Engineer: The target is a DUF1330 domain-containing protein from a Poribacteria bacterium: METRHMAAYVVVRLTITDPDGFGGYVAKGVPTVEASAGELVFRGQVVEELEGSSDHPMTAVLRFPDRASALEWYNSADYQEAVALRKAAADSVVLVYED

The starting binder is a nanobody, numbered sequentially along its chain: QVQLVESGGGSVQAGGSLRLSCAASGSTLSIGVLGWFRQAPGKEREGVAALDMLRNKTYYADSVKGRFTVSLDNAKNTVYLQMNSLKPEDTALYYCAAGPSMTGDFSDESNYAYWGQGTQVTVSA

Predicted starting complex, target first:
């Protein structure tokens, strides 16, 4: 019996290269998260490198009910319009994890 | 979409300290800059301090440098303004403001899409 759903976590790690342009990404992309099944777990910057070094100092983590809903958001037309803005203003790694 | 609620205002004698808090709720992922403004009686609203989260940099009006400190508690989505060595000239209604990014000067109100209702600070001689 498979009634347990594996939550999915979209982990965005990025380096902002154009802060002014990144504001445009925020304005367009954040409403798409609110329109999705996703919710913000946290957002922050690296403050201590206890072991190793970070290639991207900023992190946002979004939680979705499952992988399908995370992919639906990421591939949505509205979010994909924001992706061009993000890539123009930041270097990023976007990964989906399951718990 | 973003609600900002200030607290911590009050009356204090000159030389005293107050800490203002601004709790943000709603679409907080949309916030890239947080600022404090004030409006004294008979004067235009002016920028006091700001935190640019995208650049990890703080800004202060010359009149408050060395006396006021802005800080952020990410876990609580709360920005603080620690006000030390208060002067009667600091008497004003203090507003918290938030926006997606800082373009130009930190004191430019167009940077900020969301505003709180304000909290009164009164500094007596």
């Amino acid at each position: 019996m498979e009634t347990r759903h594996m939550a999915a976590y979209v982990v965005v790690r990025l380096t902002i290269t154009d802060p002014d342009g990144f504001g445009g990404y925020v304005a367009k992309g954040v409403p798409t998260v609110e329109a999705s099944a996703g919710e913000l777990v946290f957002r922050g910057q690296v403050v201590e490198e206890l072991e190793g070094s970070s290639d991207h100092p900023m992190t946002a983590v979004l939680r979705f009910p499952d992988r399908a809903s995370a992919l639906e958001w990421y591939n949505s037309a509205d979010y994909q319009e924001a992706v061009a803005l993000r890539k123009a203003a930041a270097d990023s790694v976007v990964l989906v994890y399951e718990d | 979409q973003v609600q900002l609620v200030e607290s911590g205002g009050g009356s204090v004698q000159a030389g005293g300290s107050l800490r203002l808090s601004c709790a943000a709720s709603g679409s907080t992922l949309s916030i890239g800059v947080l600022g404090w403004f004030r409006q004294a009686p008979g004067k235009e609203r002016e920028g006091v301090a700001a935190l640019d989260m995208l650049r990890n940099k703080t800004y202060y009006a010359d009149s408050v440098k060395g006396r006021f400190t802005v800080s952020l508690d990410n876990a609580k989505n709360t920005v603080y303004l620690q006000m030390n060595s208060l002067k009667p000239e600091d008497t004003a209604l203090y507003y918290c403001a938030a926006g997606p990014s800082m373009t130009g000067d930190f004191s430019d109100e167009s940077n900020y899409a969301y505003w709180g209702q304000g909290t009164q600070v009164t500094v007596s001689a």

Analyst: None of these binders has been made or tested, so every structure and binding effect is a prediction.

Engineer: The first candidate changes G to W at position 32, in the binder's CDR1. The glycine has no steady contact with the target. What happens?

Analyst: It gives a predicted gain and becomes the reference. W32 lies against the target's helical F22 and V26 and its strand residues R43 and M58, so the broad ring probably fills a vacant space between helix and sheet. Binder M53 also meets R43, while binder L29 lets go of R43 and binder S30 loosens from target V30.

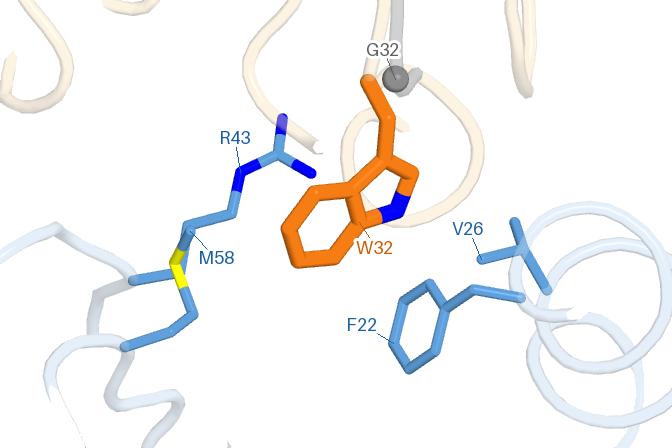
G to W at position 32 beside target F22, V26, R43 and M58, with the old side chain gray, the new one orange and target residues blue. Only one of the repeated predictions is pictured each time, with dashes for its possible hydrogen bonds; the text goes by what most predictions agree on, which may be fewer bonds.

Engineer: Next is T to I at position 28, also in CDR1, where the threonine's backbone hydrogen-bonds to target R43.

Analyst: Another predicted gain, and the reference takes it on. The backbone bond isn't seen in this model, but I28 rests on target L40. Trading a hydroxyl for more hydrocarbon plausibly suits that nonpolar neighbor.

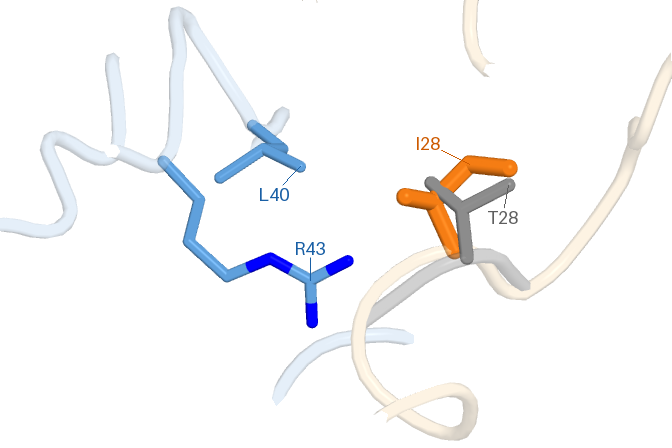
T to I at position 28, with target L40 and R43.

Engineer: What about S to N at position 30? This CDR1 serine only grazes target V26, V30 and E34.

Analyst: Predicted binding is essentially unchanged, so the serine stays. N30 reaches target V30, but a polar amide probably earns little against a valine.

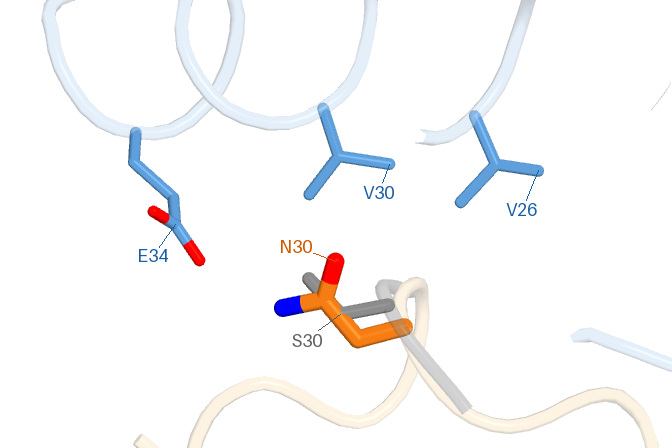
S to N at position 30, with target V26, V30 and E34.

Engineer: Now a combination: I to D at position 28, L to I at 29, W to Q at 32 and T to N at 103. On the target, I28 contacts L40, L29 contacts V30 and L40, and W32 covers F22, V26, R43 and M58. T103, in CDR3, brushes D20.

Analyst: The predicted loss is large, and the reference stands. No reliable binding arrangement emerges. Putting charged or polar groups in place of two hydrophobic contacts is a likely cause, though the mutations can't be judged separately here.

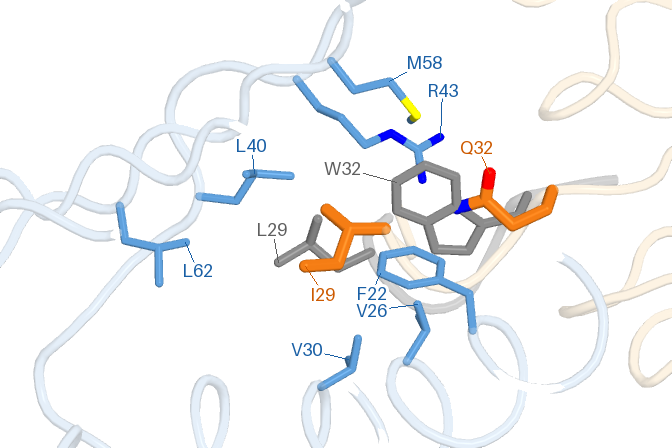
L to I at position 29 and W to Q at 32, with target F22, V26, V30, L40, R43, M58 and L62.

Engineer: And L to I at position 29 alone, where the leucine sits against target V30 and L40?

Analyst: That comes out as a predicted loss, so leucine remains. I29 keeps both partners and adds target V33, so the contacts don't explain it. Isoleucine branches closer to the backbone, which may fit less comfortably.

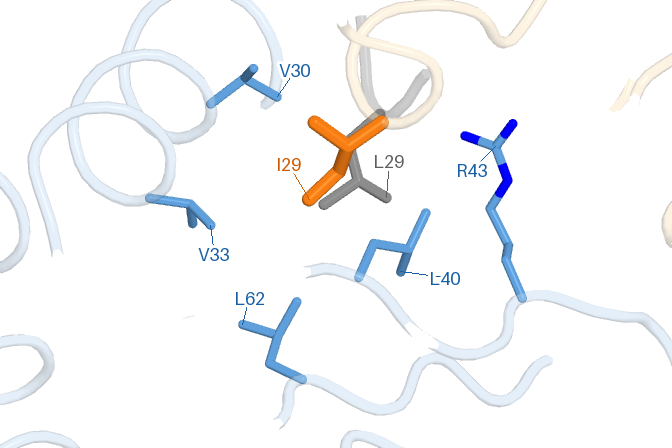
L to I at position 29, with target V30, V33, L40, R43 and L62.

Engineer: In CDR2, take L to A at position 54. The leucine leans on target P19 and F22.

Analyst: The result is a predicted gain, making this the reference. A54 still touches P19 and meets target I16 instead of F22. Binder W32 now reaches I16 too, so the smaller side chain may relieve crowding beside the tryptophan.

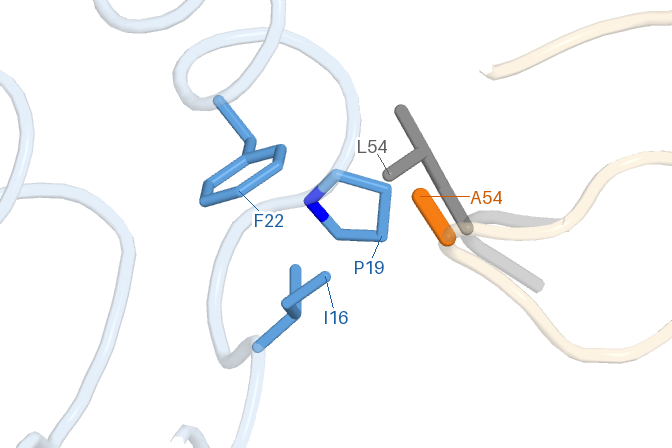
L to A at position 54, with target I16, P19 and F22.

Engineer: How does W to S at position 32 fare? The tryptophan currently touches target I16, F22, V26, R43 and M58.

Analyst: It brings a large predicted loss and is dropped. The binder has no dependable placement on the target. A small polar serine presumably can't cover this mostly hydrophobic patch, although size alone isn't the whole explanation, since the starting design docks with glycine there.

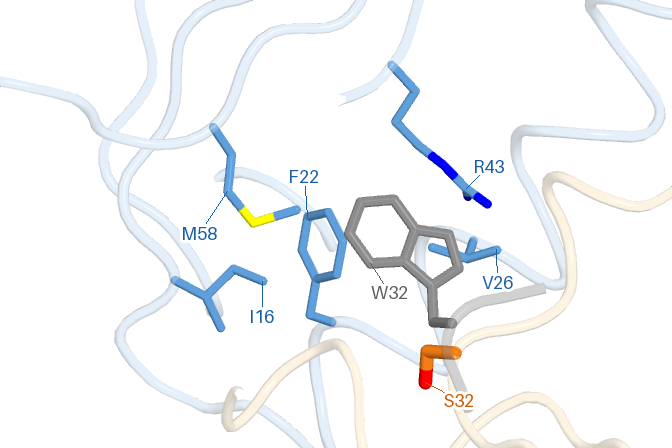
W to S at position 32, with target I16, F22, V26, R43 and M58.

Engineer: Then W to V at position 32, replacing the ring that makes those same contacts?

Analyst: A predicted loss, and W32 stays. V32 reaches only target V26, while binder L29 picks up R43. Valine is hydrophobic but seems too short to span the patch.

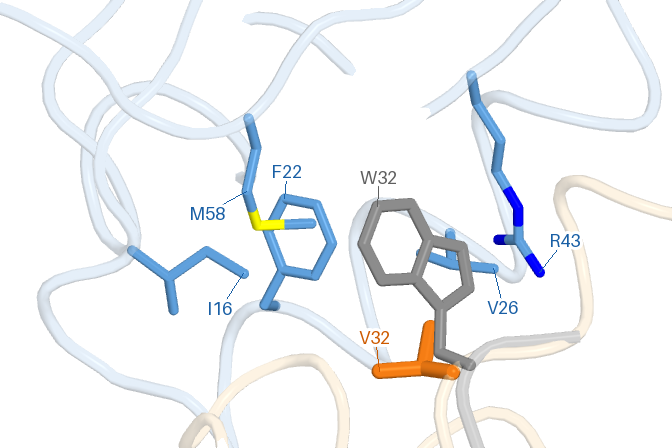
W to V at position 32, with target I16, F22, V26, R43 and M58.

Engineer: Over in CDR3, there is S to T at position 101. The serine skims target P19 and G23.

Analyst: The prediction hardly moves, and the reference is kept. T101 only brushes P19, D20 and G23, though binder framework residue N74 comes against target R43. The added methyl probably sits too far toward the rim to matter.

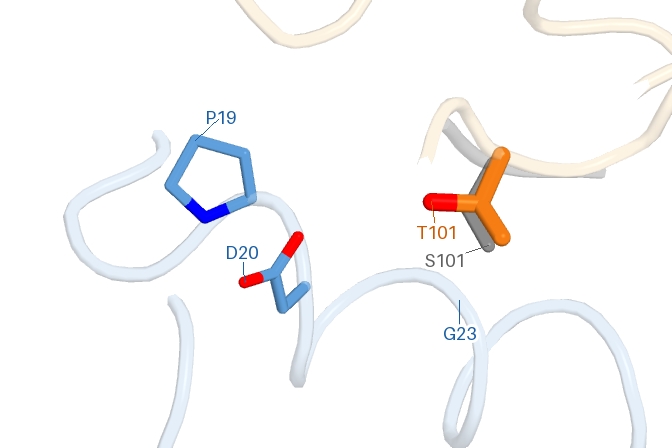
S to T at position 101, with target P19, D20 and G23.

Engineer: What does M to D at position 53 do? That CDR2 methionine lies along target R43.

Analyst: It produces a predicted loss, so methionine is retained. D53 forms a salt bridge with R43 and a backbone hydrogen bond to target Q45, and binder L29 gains target V33. However, binder A54 leaves target P19, and binder I28 loses the backbone bond to R43 that it makes in the current reference. The charge pair may not repay the cost of stripping water from aspartate and disturbing the neighboring contacts.

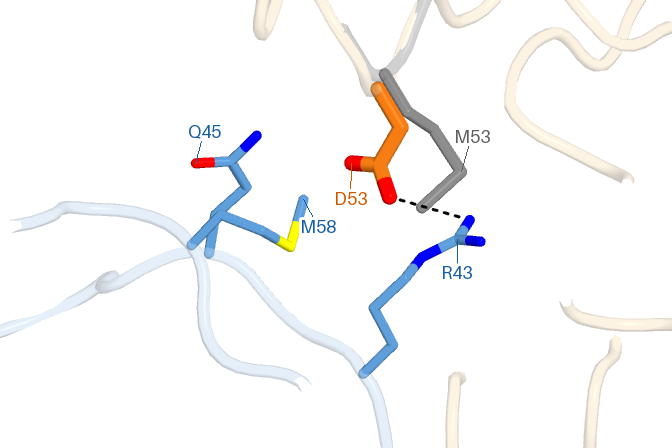
M to D at position 53, with target R43, Q45 and M58.

Engineer: Consider W to I at position 32, where the tryptophan spans target I16, F22, V26, R43 and M58.

Analyst: The reference holds, as this is a predicted loss. I32 keeps only F22 and V26, and new contacts from binder N74 to target R43 and G44 don't compensate. Like valine, isoleucine touches the helix but misses the strands, which suggests that reach matters here.

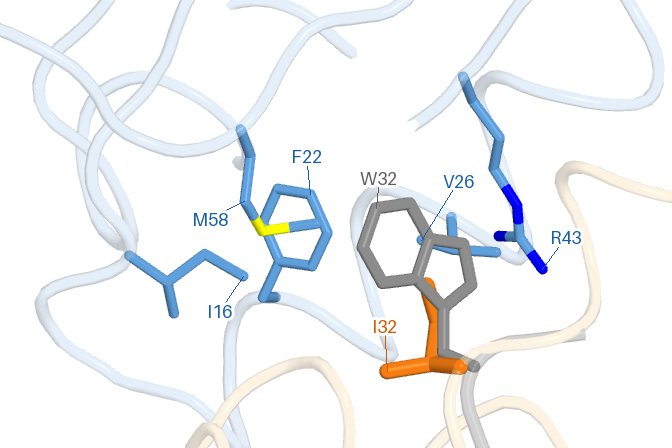
W to I at position 32, with target I16, F22, V26, R43 and M58.

Engineer: This candidate combines S to A at position 30, N to D at 56, P to Y at 100 and S to G at 101. The old residues all touch the target lightly: S30 at V26, V30 and E34, CDR2's N56 at Q45, P100 at G23 and V26, and S101 at P19 and G23.

Analyst: Together they yield a predicted gain, and all enter the reference. Y100 settles on target G23, V26 and A27, while A30, D56 and G101 remain marginal. Binder N74 hydrogen-bonds to the backbone of target R43, and binder A54 loses target P19. The helix's small glycine and alanine plausibly leave room for a flat ring, but the tyrosine's share isn't isolated.

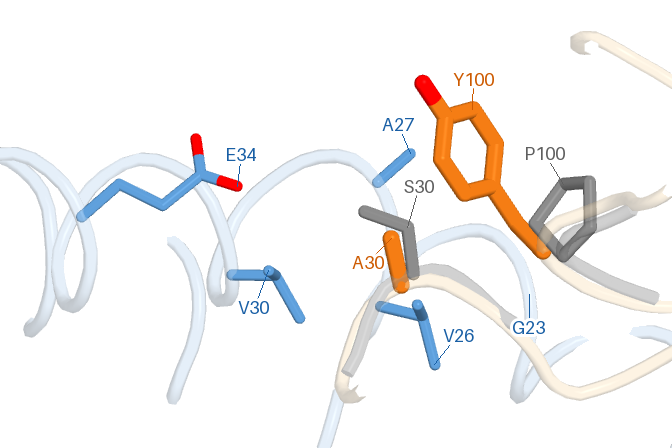
P to Y at position 100 and S to A at 30, with target G23, V26, A27, V30 and E34.

Engineer: Next come I to V at position 28, L to V at 29, R to V at 55 and G to L at 101. I28 meets target L40 and bonds to R43 through its backbone, and L29 meets target V30 and L40. R55, in CDR2, rests on target P19 and salt-bridges D20, while G101 grazes target G23.

Analyst: A large predicted loss rules this set out. The model can't place the binder with confidence. Shorter hydrophobic side chains, the missing charge or added bulk at 101 could each contribute.

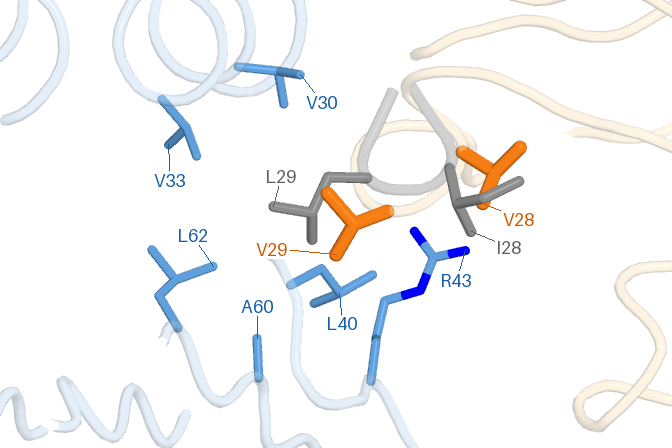
L to V at position 29 and I to V at 28, overlaid on the reference pose, with target V30, V33, L40, R43, A60 and L62.

Engineer: Suppose we have I to W at position 28, L to M at 29, W to F at 32 and R to K at 55. I28, L29 and R55 start with the contacts just described, and W32 sits on target F22, V26, R43 and M58.

Analyst: This too is a large predicted loss, leaving the reference in place. No trustworthy pose appears, even though each residue keeps its broad hydrophobic or positive character. That suggests shape matters, without showing which mutation is responsible.

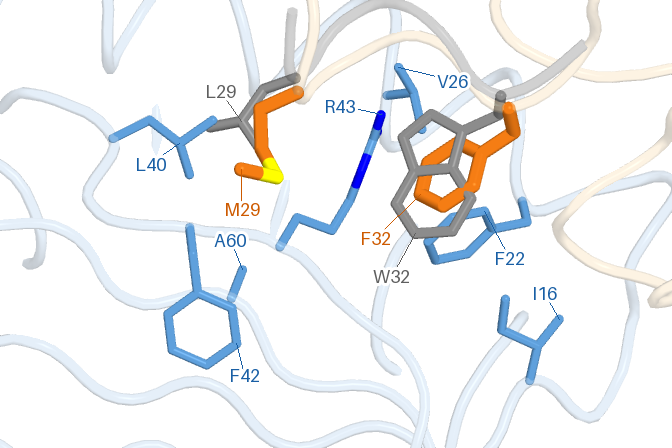
L to M at position 29 and W to F at 32, overlaid on the reference pose, with target I16, F22, V26, L40, F42, R43 and A60.

Engineer: What about S to T at position 27, I to M at 28, R to K at 55 and Y to P at 100? On the target, CDR1's S27 hydrogen-bonds to E34, I28 engages L40 and R43, R55 engages P19 and D20, and Y100 covers G23, V26 and A27.

Analyst: The candidate is set aside with a large predicted loss. T27 keeps the E34 bond and adds packing there, and K55 preserves both arginine contacts. But M28 retains only its backbone bond to R43, P100 misses G23, and binder N74 loses its bond to R43. Weaker packing at 28 and 100 is a reasonable suspect, though neither is tested alone here.

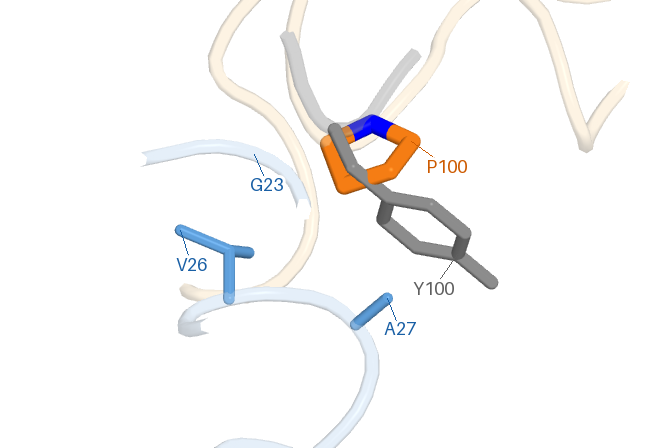
Y to P at position 100, with target G23, V26 and A27.

Engineer: Take A to P at position 30. The alanine makes only faint contact with target V26 and V30.

Analyst: It is about even in the prediction, so alanine stays. The binder shifts, with P30 against target E34. Binder L29 gains target V41 and a backbone bond to R43, and binder A54 gains target F22. Meanwhile, binder S27 loses E34, and I28 loses both L40 and R43. These exchanges appear to cancel.

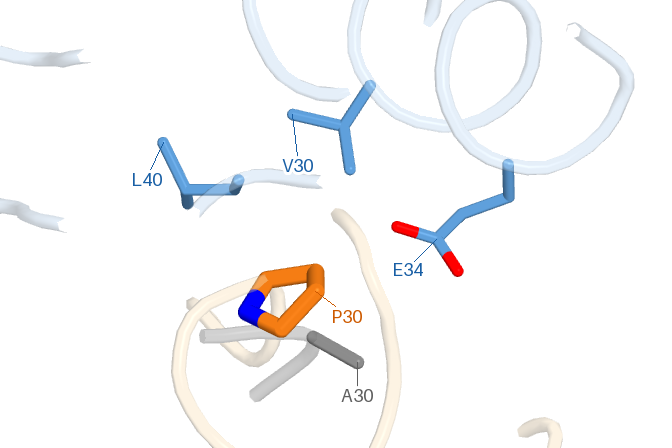
A to P at position 30, with the old binder overlaid on the new pose and target V30, E34 and L40 drawn.

Engineer: And T to K at position 103, where the threonine now rests against target D20?

Analyst: There is no real predicted change, and threonine is kept. K103 also touches D20 but forms no salt bridge, so its positive charge seems to add little.

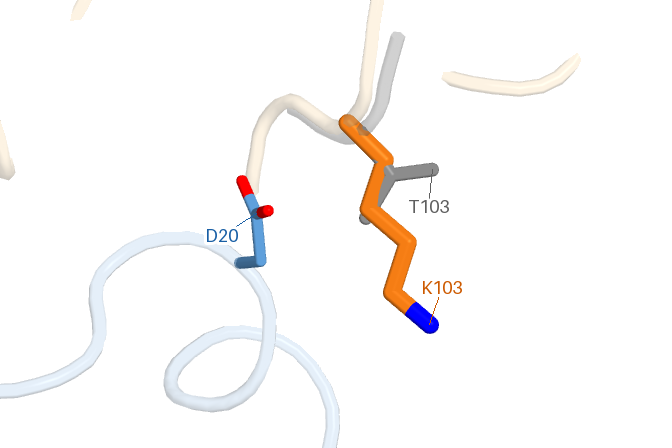
T to K at position 103, with target D20.

Engineer: Which design is best overall?

Analyst: The current reference, carrying I28, A30, W32, A54, D56, Y100 and G101. It shows a large predicted gain over the start and has a confidently modelled interface. Its sequence is: QVQLVESGGGSVQAGGSLRLSCAASGSILAIWVLGWFRQAPGKEREGVAALDMARDKTYYADSVKGRFTVSLDNAKNTVYLQMNSLKPEDTALYYCAAGYGMTGDFSDESNYAYWGQGTQVTVSA

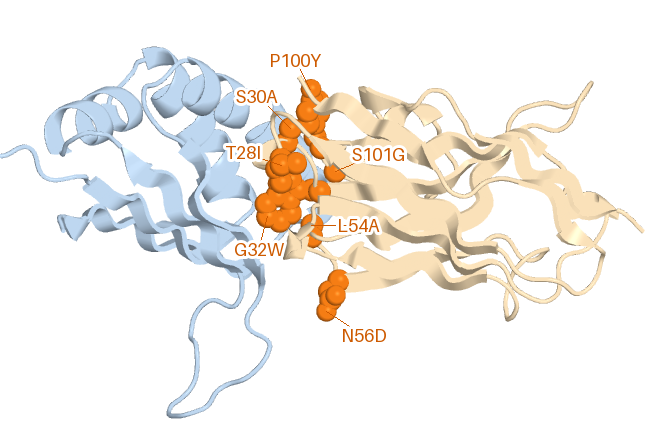
The whole final complex, with the target pale blue, the binder pale orange and side chains that differ from the start as orange spheres.

Engineer: So what does this target want from a binder?

Analyst: The predictions favor hydrophobic side chains fitted between its helix and sheet. The best-supported is binder W32, spanning target F22, V26, R43 and M58. Isoleucine at 28 and leucine at 29 cover target L40 and V30, and a small alanine suits 54. Tyrosine at 100 lies on target G23, V26 and A27, though its support comes only from combined mutations.

Around that core, target R43 takes packing from binder M53 and hydrogen bonds involving binder I28, I31 and N74. Binder S27 bonds to target E34, and binder R55 pairs with target D20, though neither is varied alone. Binder positions 30, 101 and 103 tolerate the single mutations tried, without benefit.

The predictions argue against shrinking W32, using isoleucine at 29, swapping M53 for aspartate despite the salt bridge, or replacing several core side chains at once.